Point mutations in a nanobody against UPF0102 protein RHOS4_03930

The target is UPF0102 protein RHOS4_03930 from Rhodobacterales.

Target sequence: MSGEVSYYAGQTAEEAVARIYDRSGRPVAARRWRGVSGEIDLIAREGAEVIFIEVKKSTSHAAAAARLSRRQMDRIYGAASEFLAGEPRGQLTASRFDVALVDALGRVEIIENAFAA

Starting nanobody (VHH), numbered sequentially along the chain: EVQLVESGGGLVQPGGSLTLSCAASGFISSNQPMAWYRQAPGKKRELVAGIFHGDKTKYMDSVKGRFTISRDNAKNSVYLQMNSLRAEDTAVYYCATPARGYLGVSPDGDDRVLWGQGTLVTVSS

Computed backbone of the complex, before any changes:
Amino acid sequence: MSGEVSYYAGQTAEEAVARIYDRSGRPVAARRWRGVSGEIDLIAREGAEVIFIEVKKSTSHAAAAARLSRRQMDRIYGAASEFLAGEPRGQLTASRFDVALVDALGRVEIIENAFAA
Amino acid sequence: EVQLVESGGGLVQPGGSLTLSCAASGFISSNQPMAWYRQAPGKKRELVAGIFHGDKTKYMDSVKGRFTISRDNAKNSVYLQMNSLRAEDTAVYYCATPARGYLGVSPDGDDRVLWGQGTLVTVSS
């Protein structure tokens, strides 16, 4: 049953984040989207801009902003490029990367344009 | 911090060729979008060519068949080979890549795109 509990907890966090984006005028276009280069937890739109979102669980929102290794960045750029190929402006679509931190109380903090400090 | 430095611009006669180079000082992912834009005096900045994941490329219609974008990830560099140059190709050429926190290049995204300082190309008899 441990696999099911982890699975429910992960989906619950992603669902909470998706709802926040949906309700703030940034409708979610895809969840757990898989490209050849990797998977993206959530993808949302704000007008013509595409937002790629990673959902991270944390014991507090004071946890450091998401840091990306070179390999993680390569995967994100690759997967994002594959998704963008289907957009009206293709690879030239404005896009950004956000991190959503979900704490133990289910509170969500959105860090827009997240990068390693 | 990443900086982009363009070079290779200059004066050339119609029908001539130039190779522009863009060297990045810092980390550039092999999958990161890179693009060349240009801006003629009094005109809007326009996309010339882009190179993306898997070295897929896109070109504006007026340069297809004449310009080739390429990159050398080992040298952290992007190139624009310009052949059969015309007077209308005269412009300042800018190298571009997504700024920190962004994943694409946008035609209008000055604060979402990291720009080089530009290199002037003049095509004149």

All structures and binding outcomes here are a computer model's predictions, and none has been measured.

1. F52S replaces an aromatic ring in the binder's CDR2 with a small polar side chain. The starting sequence, our first working design, has no reliable bound structure, so the contacts of its Phe52 are unknown. If the binder takes on F52S, its engagement with the target is predicted to be impaired. The mutant cannot be placed reliably either, leaving no contacts to explain the loss.

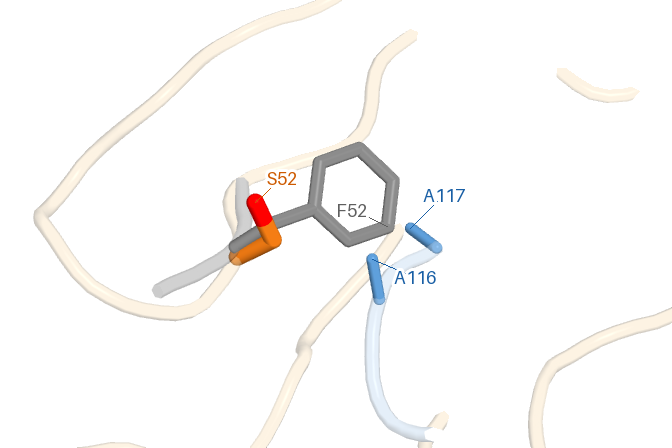
F52S near target Ala116 and Ala117, with the old binder laid onto the new pose, the old side chain in gray, the new one in orange and target residues in blue. Only one of the repeated predictions is pictured each time, with dashes for its possible hydrogen bonds; the text follows the consensus of the predictions, so the two can differ.

2. R112Y trades a positive charge in CDR3 for an aromatic ring, again with no known partners for the old residue. Here the mutation lowers predicted binding. The bound arrangement remains uncertain, so a role for the charge is only a guess at this point, and Arg112 stays.

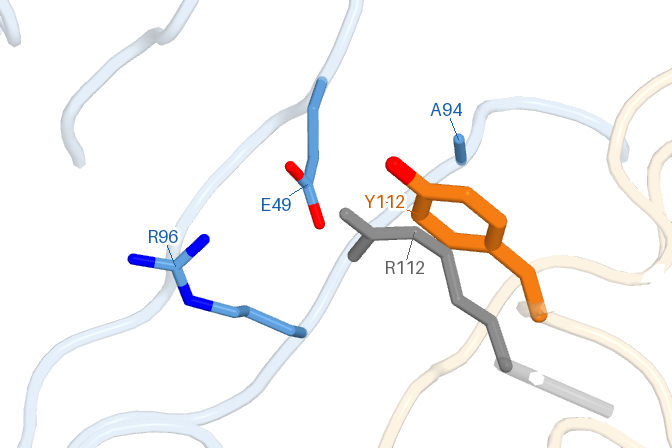
R112Y with target Glu49, Ala94 and Arg96.

3. F52T puts a small, branched, hydroxyl-bearing residue in place of binder Phe52, whose contacts are still undefined. After F52T, the binder is expected to lose affinity relative to the working design. There is no trustworthy structure to interpret, though the serine and threonine results together suggest that a small polar residue cannot stand in for the ring.

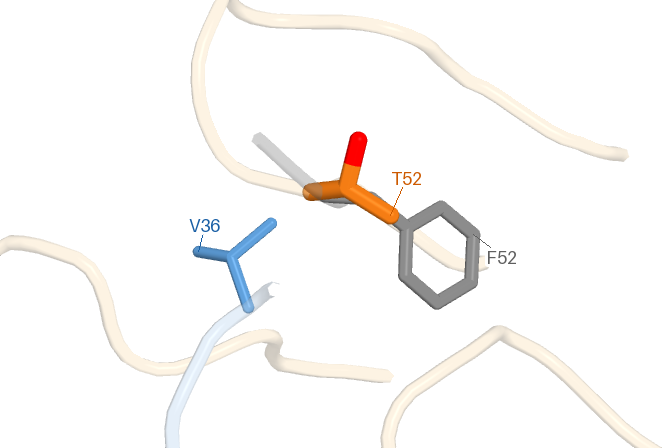
F52T near target Val36, with the old binder laid onto the new pose.

4. R100P swaps a long, flexible CDR3 arginine, with no assignable contacts, for proline. Following R100P, the binder is predicted to bind far more tightly. The complex now has a credible structure, in which Pro100 rests against target Phe115. Proline restricts the backbone and may hold CDR3 in a shape that suits the target, although removing the arginine could also contribute. This mutant becomes the working design.

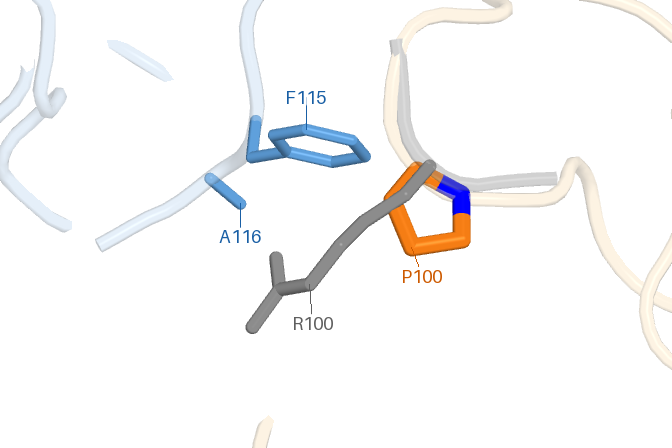
R100P with target Phe115 and Ala116.

5. G101R adds a large charged side chain at the next CDR3 position, where Gly101 forms a backbone-to-backbone hydrogen bond with target Phe97. The computed verdict on this mutant is strongly detrimental. The model no longer settles on a binding mode. Where two backbones approach so closely, there is probably little room for arginine, or the loop may need a conformation that favors glycine.

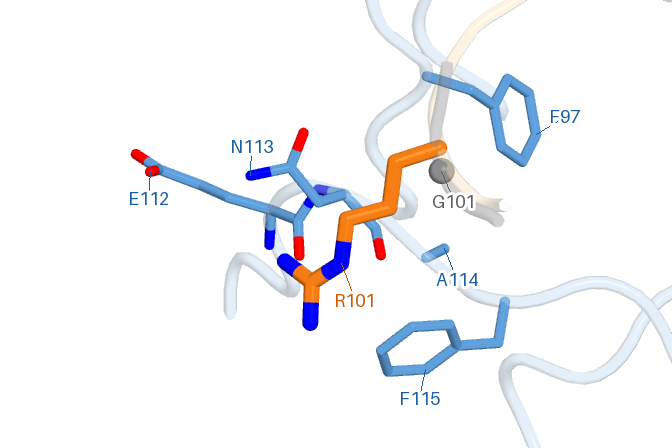
G101R laid onto the earlier design's pose, with target Phe97, Asn113 and Phe115.

6. P107L puts leucine at a CDR3 proline that lies against target Leu92. If the binder takes on P107L, its modelled engagement is severely impaired. Its position on the target also becomes uncertain. Two leucines might seem a natural hydrophobic pair, but the branched side chain may fit poorly here or alter the loop.

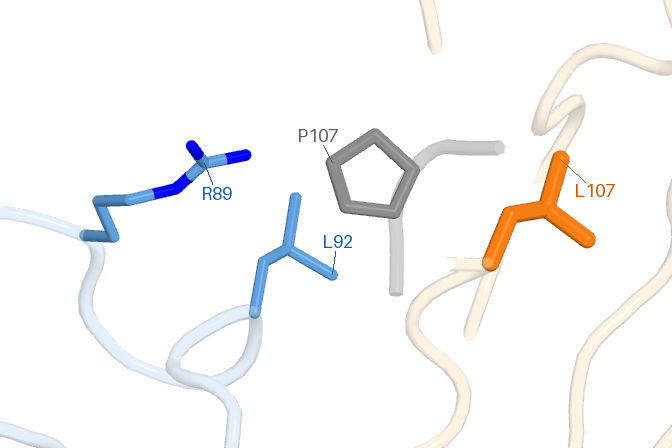
P107L laid onto the earlier design's pose, with target Arg89 and Leu92.

7. Q32Y introduces a ring in CDR1, where Gln32 leans on target Tyr77. Here the mutation sharply lowers predicted binding. No dependable complex emerges, so nothing supports stacking between the two tyrosines. The slimmer, more flexible glutamine may fit a space that a rigid ring cannot.

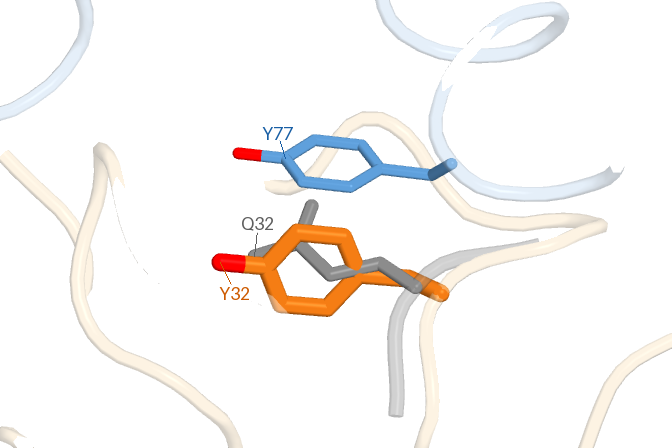
Q32Y with target Tyr77.

8. F52V tries a smaller hydrophobic residue at binder Phe52, which in the working design contacts target Gln91. After F52V, the binder is expected to show a large loss in affinity. The mutant has no well-defined placement. Since valine falls short along with serine and threonine, the position seems to need the reach or flat face of the ring, beyond simple hydrophobicity.

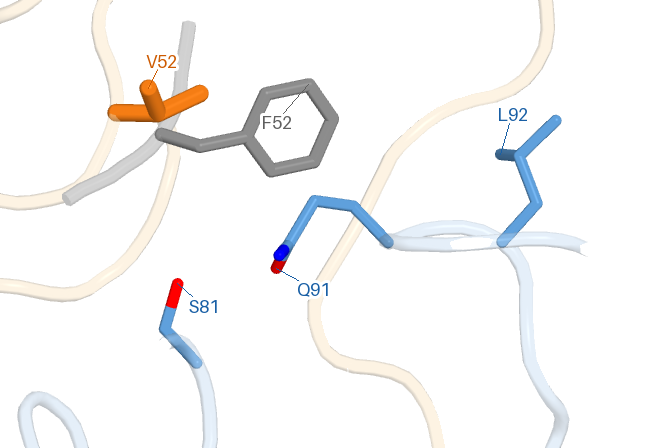
F52V with target Ser81, Gln91 and Leu92.

9. F27A cuts a CDR1 ring back to a methyl group. Binder Phe27 sits against Arg70 and Met73 on a target helix. Following F27A, the binder is predicted to bind less tightly. Ala27 only grazes Arg70 and no longer reaches Met73, so the likely cost is lost packing against the methionine and the arginine's long side chain.

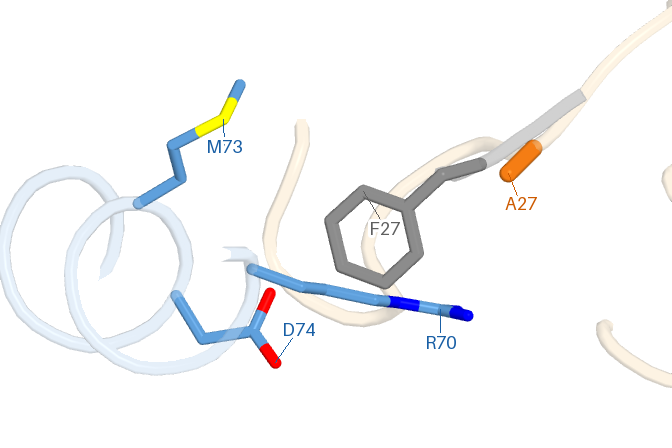
F27A with target Arg70, Met73 and Asp74.

10. P107H places histidine at binder Pro107, the CDR3 neighbor of target Leu92. The computed verdict is that the change is inconsequential, and the working design keeps proline. His107 makes no lasting contact, and binder Pro100 and Tyr102 lose their respective contacts with target Phe115 and Asn113. These losses do not explain the even result. Proline is evidently not essential, so the leucine penalty probably reflects something particular to leucine.

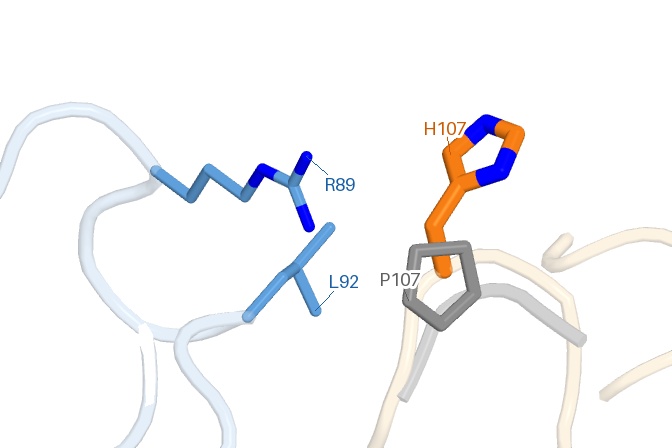
P107H with target Arg89 and Leu92.

11. R112M keeps a long side chain in CDR3 but removes its charge. In the working design, Arg112 forms a salt bridge with target Glu49. If the binder takes on R112M, its engagement is predicted to be greatly impaired. The model cannot place this mutant with any certainty. Neither methionine nor the earlier tyrosine can form a salt bridge with glutamate, which points to the positive charge as the useful feature.

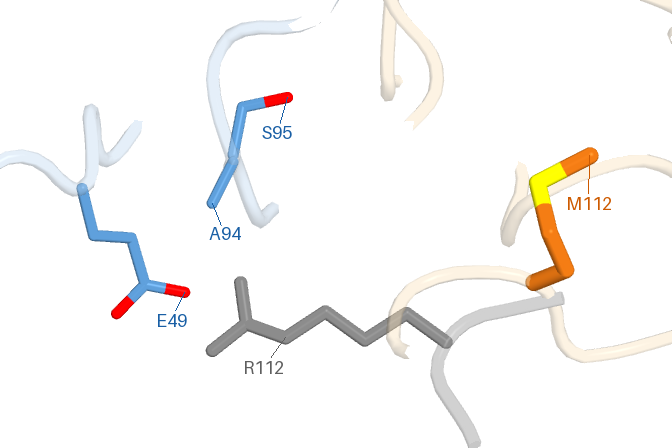
R112M laid onto the earlier design's pose, with target Glu49, Ala94 and Ser95.

12. S106R puts a long cationic residue at a CDR3 serine that only brushes target Leu92. Here the mutation lowers modelled binding substantially. No reliable bound structure remains. A light contact need not mean spare room, and arginine may be too bulky for this part of the loop, or its charge may be unwelcome.

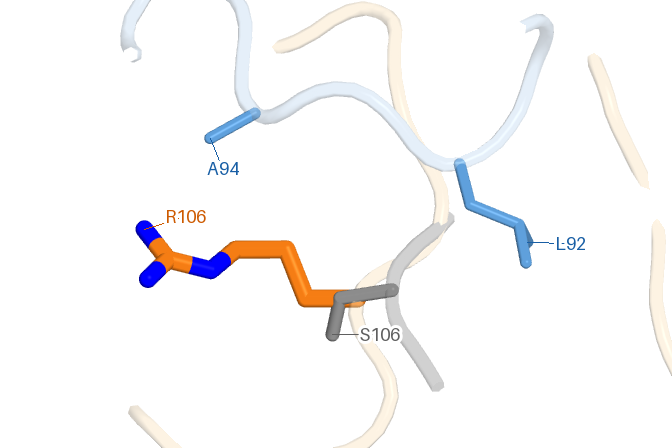
S106R with target Leu92 and Ala94.

13. K58E reverses a charge in CDR2, where Lys58 lies alongside target Gln91. After K58E, the binder is expected to gain affinity over the working design. Glu58 has no persistent target partner, so direct contacts do not account for the gain. A more favorable overall charge near the target's arginines is one possibility. K58E is carried forward with R100P.

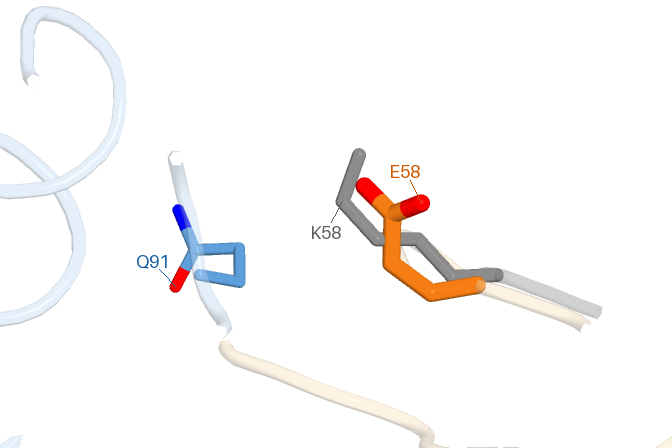
K58E with target Gln91.

14. Y102R substitutes arginine for a CDR3 tyrosine that contacts target Arg96 and Asn113. Following Y102R, the binder is predicted to bind about as tightly as the working design. Arg102 still touches Arg96 and adds a salt bridge to target Glu49, but the Asn113 contact goes, as does the backbone hydrogen bond between binder Leu103 and target Ser95. The gains and losses plausibly cancel, and Tyr102 stays.

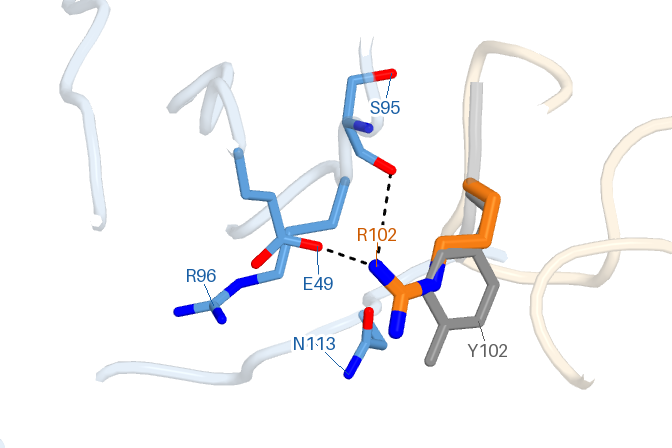
Y102R with target Glu49, Ser95, Arg96 and Asn113.

15. S106V gives binder Ser106, still in faint contact with target Leu92, a branched nonpolar side chain. The computed verdict is heavily detrimental. Val106 does settle against Leu92, but binder Pro107 loses its own contact with that residue, and binder Leu103 loses target Ile76. The local gain seems to come at the expense of how the rest of CDR3 sits.

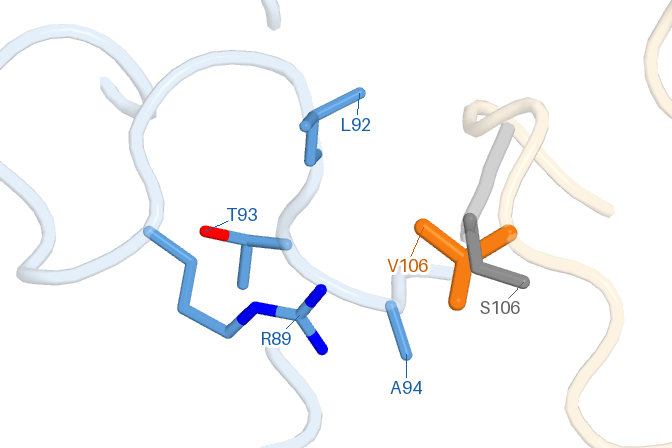
S106V with target Arg89, Leu92, Thr93 and Ala94.

16. S106T adds a methyl group to the same serine at the edge of target Leu92, keeping the hydroxyl. If the binder takes on S106T, its engagement is predicted to be enhanced. Thr106 nestles against target Ala94, though binder His53 loses a hydrogen bond to target Ser37. Threonine and valine are nearly the same shape, so the position appears to favor a compact residue with a hydroxyl, with the methyl adding some packing. S106T joins the working design.

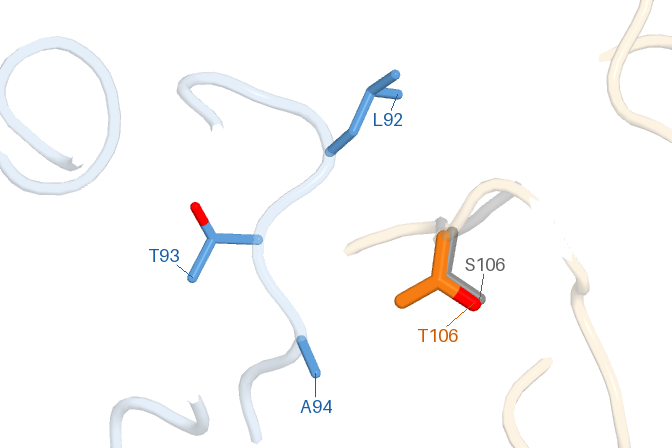
S106T with target Leu92, Thr93 and Ala94.

17. F52T is now made in the updated working design, where binder Phe52 touches both Gln91 and Leu92 of the target. Here the mutation lowers predicted binding by a wide margin. The complex loses its defined arrangement. As with the other small replacements, threonine probably cannot cover the surface that the ring does.

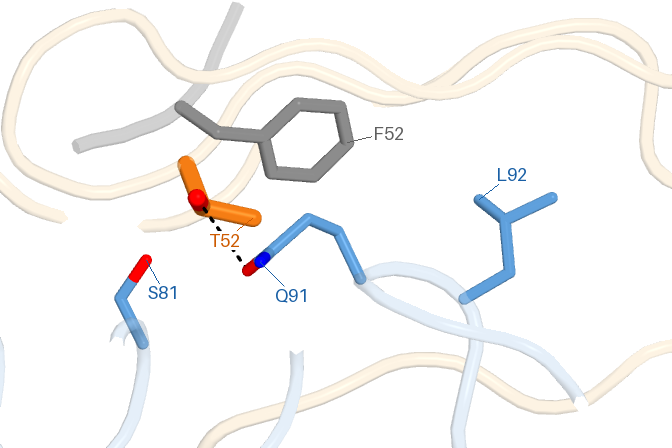
F52T with target Ser81, Gln91 and Leu92.

18. S30F installs a large ring at a CDR1 serine that has only glancing contact with target Asp74. After S30F, the binder is expected to roughly match the working design in affinity. Phe30 skims Asp74 just as lightly, suggesting that this side chain lies mostly outside the interface. Ser30 stays.

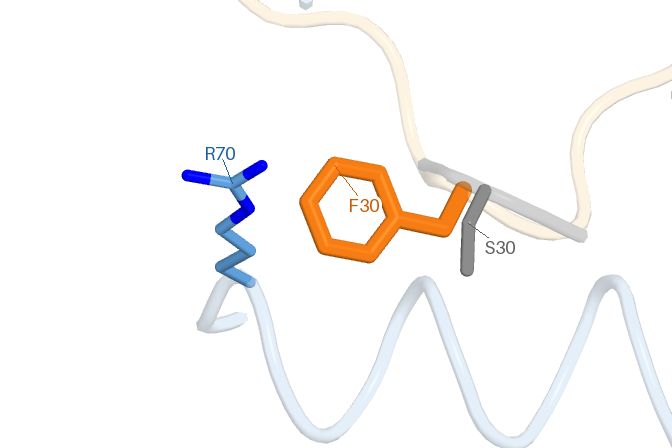
S30F with target Arg70.

The best design overall carries K58E, R100P and S106T. It is predicted to bind far better than the starting nanobody, with moderate confidence in the modelled interface.

Final sequence: EVQLVESGGGLVQPGGSLTLSCAASGFISSNQPMAWYRQAPGKKRELVAGIFHGDKTEYMDSVKGRFTISRDNAKNSVYLQMNSLRAEDTAVYYCATPAPGYLGVTPDGDDRVLWGQGTLVTVSS

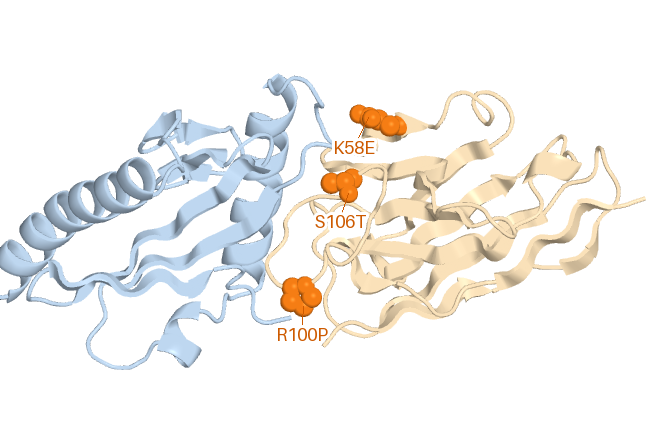
The whole final complex, with the target in pale blue, the binder in pale orange and the side chains that differ from the start as orange spheres.

For this target, the predictions favor a CDR3 that lies backbone to backbone with the target strand from Ser95 to Phe97. Binder Gly101, Leu103 and Gly104 supply the hydrogen bonds, and Leu103 also reaches into a largely hydrophobic patch of target Phe52, Ile76, Tyr77, Arg96, Phe97 and Phe115. Within that loop, they favor proline at 100, glycine at 101, a small hydroxyl-bearing residue at 106 (threonine over serine) and arginine at 112 to pair with target Glu49.

Outside CDR3, the predictions favor two aromatic rings on the binder: Phe27 against target Arg70 and Met73, and Phe52 against target Gln91 and Leu92. Binder Ser29, Asn31, Gln32 and Pro33 gather around target Tyr77, while binder Leu47 and Pro107 help cover Leu92. Glutamate is preferred to lysine at binder position 58, despite having no steady partner.

The changes to avoid, by these predictions, are shrinking either ring, removing the charge at 112, and placing arginine at 101 or 106, valine at 106, tyrosine at 32 or leucine at 107. Binder Phe30, Arg102 and His107 are each tolerated without benefit. As Y102R and S106V suggest, a new contact has to be weighed against what the rest of CDR3 gives up to make it.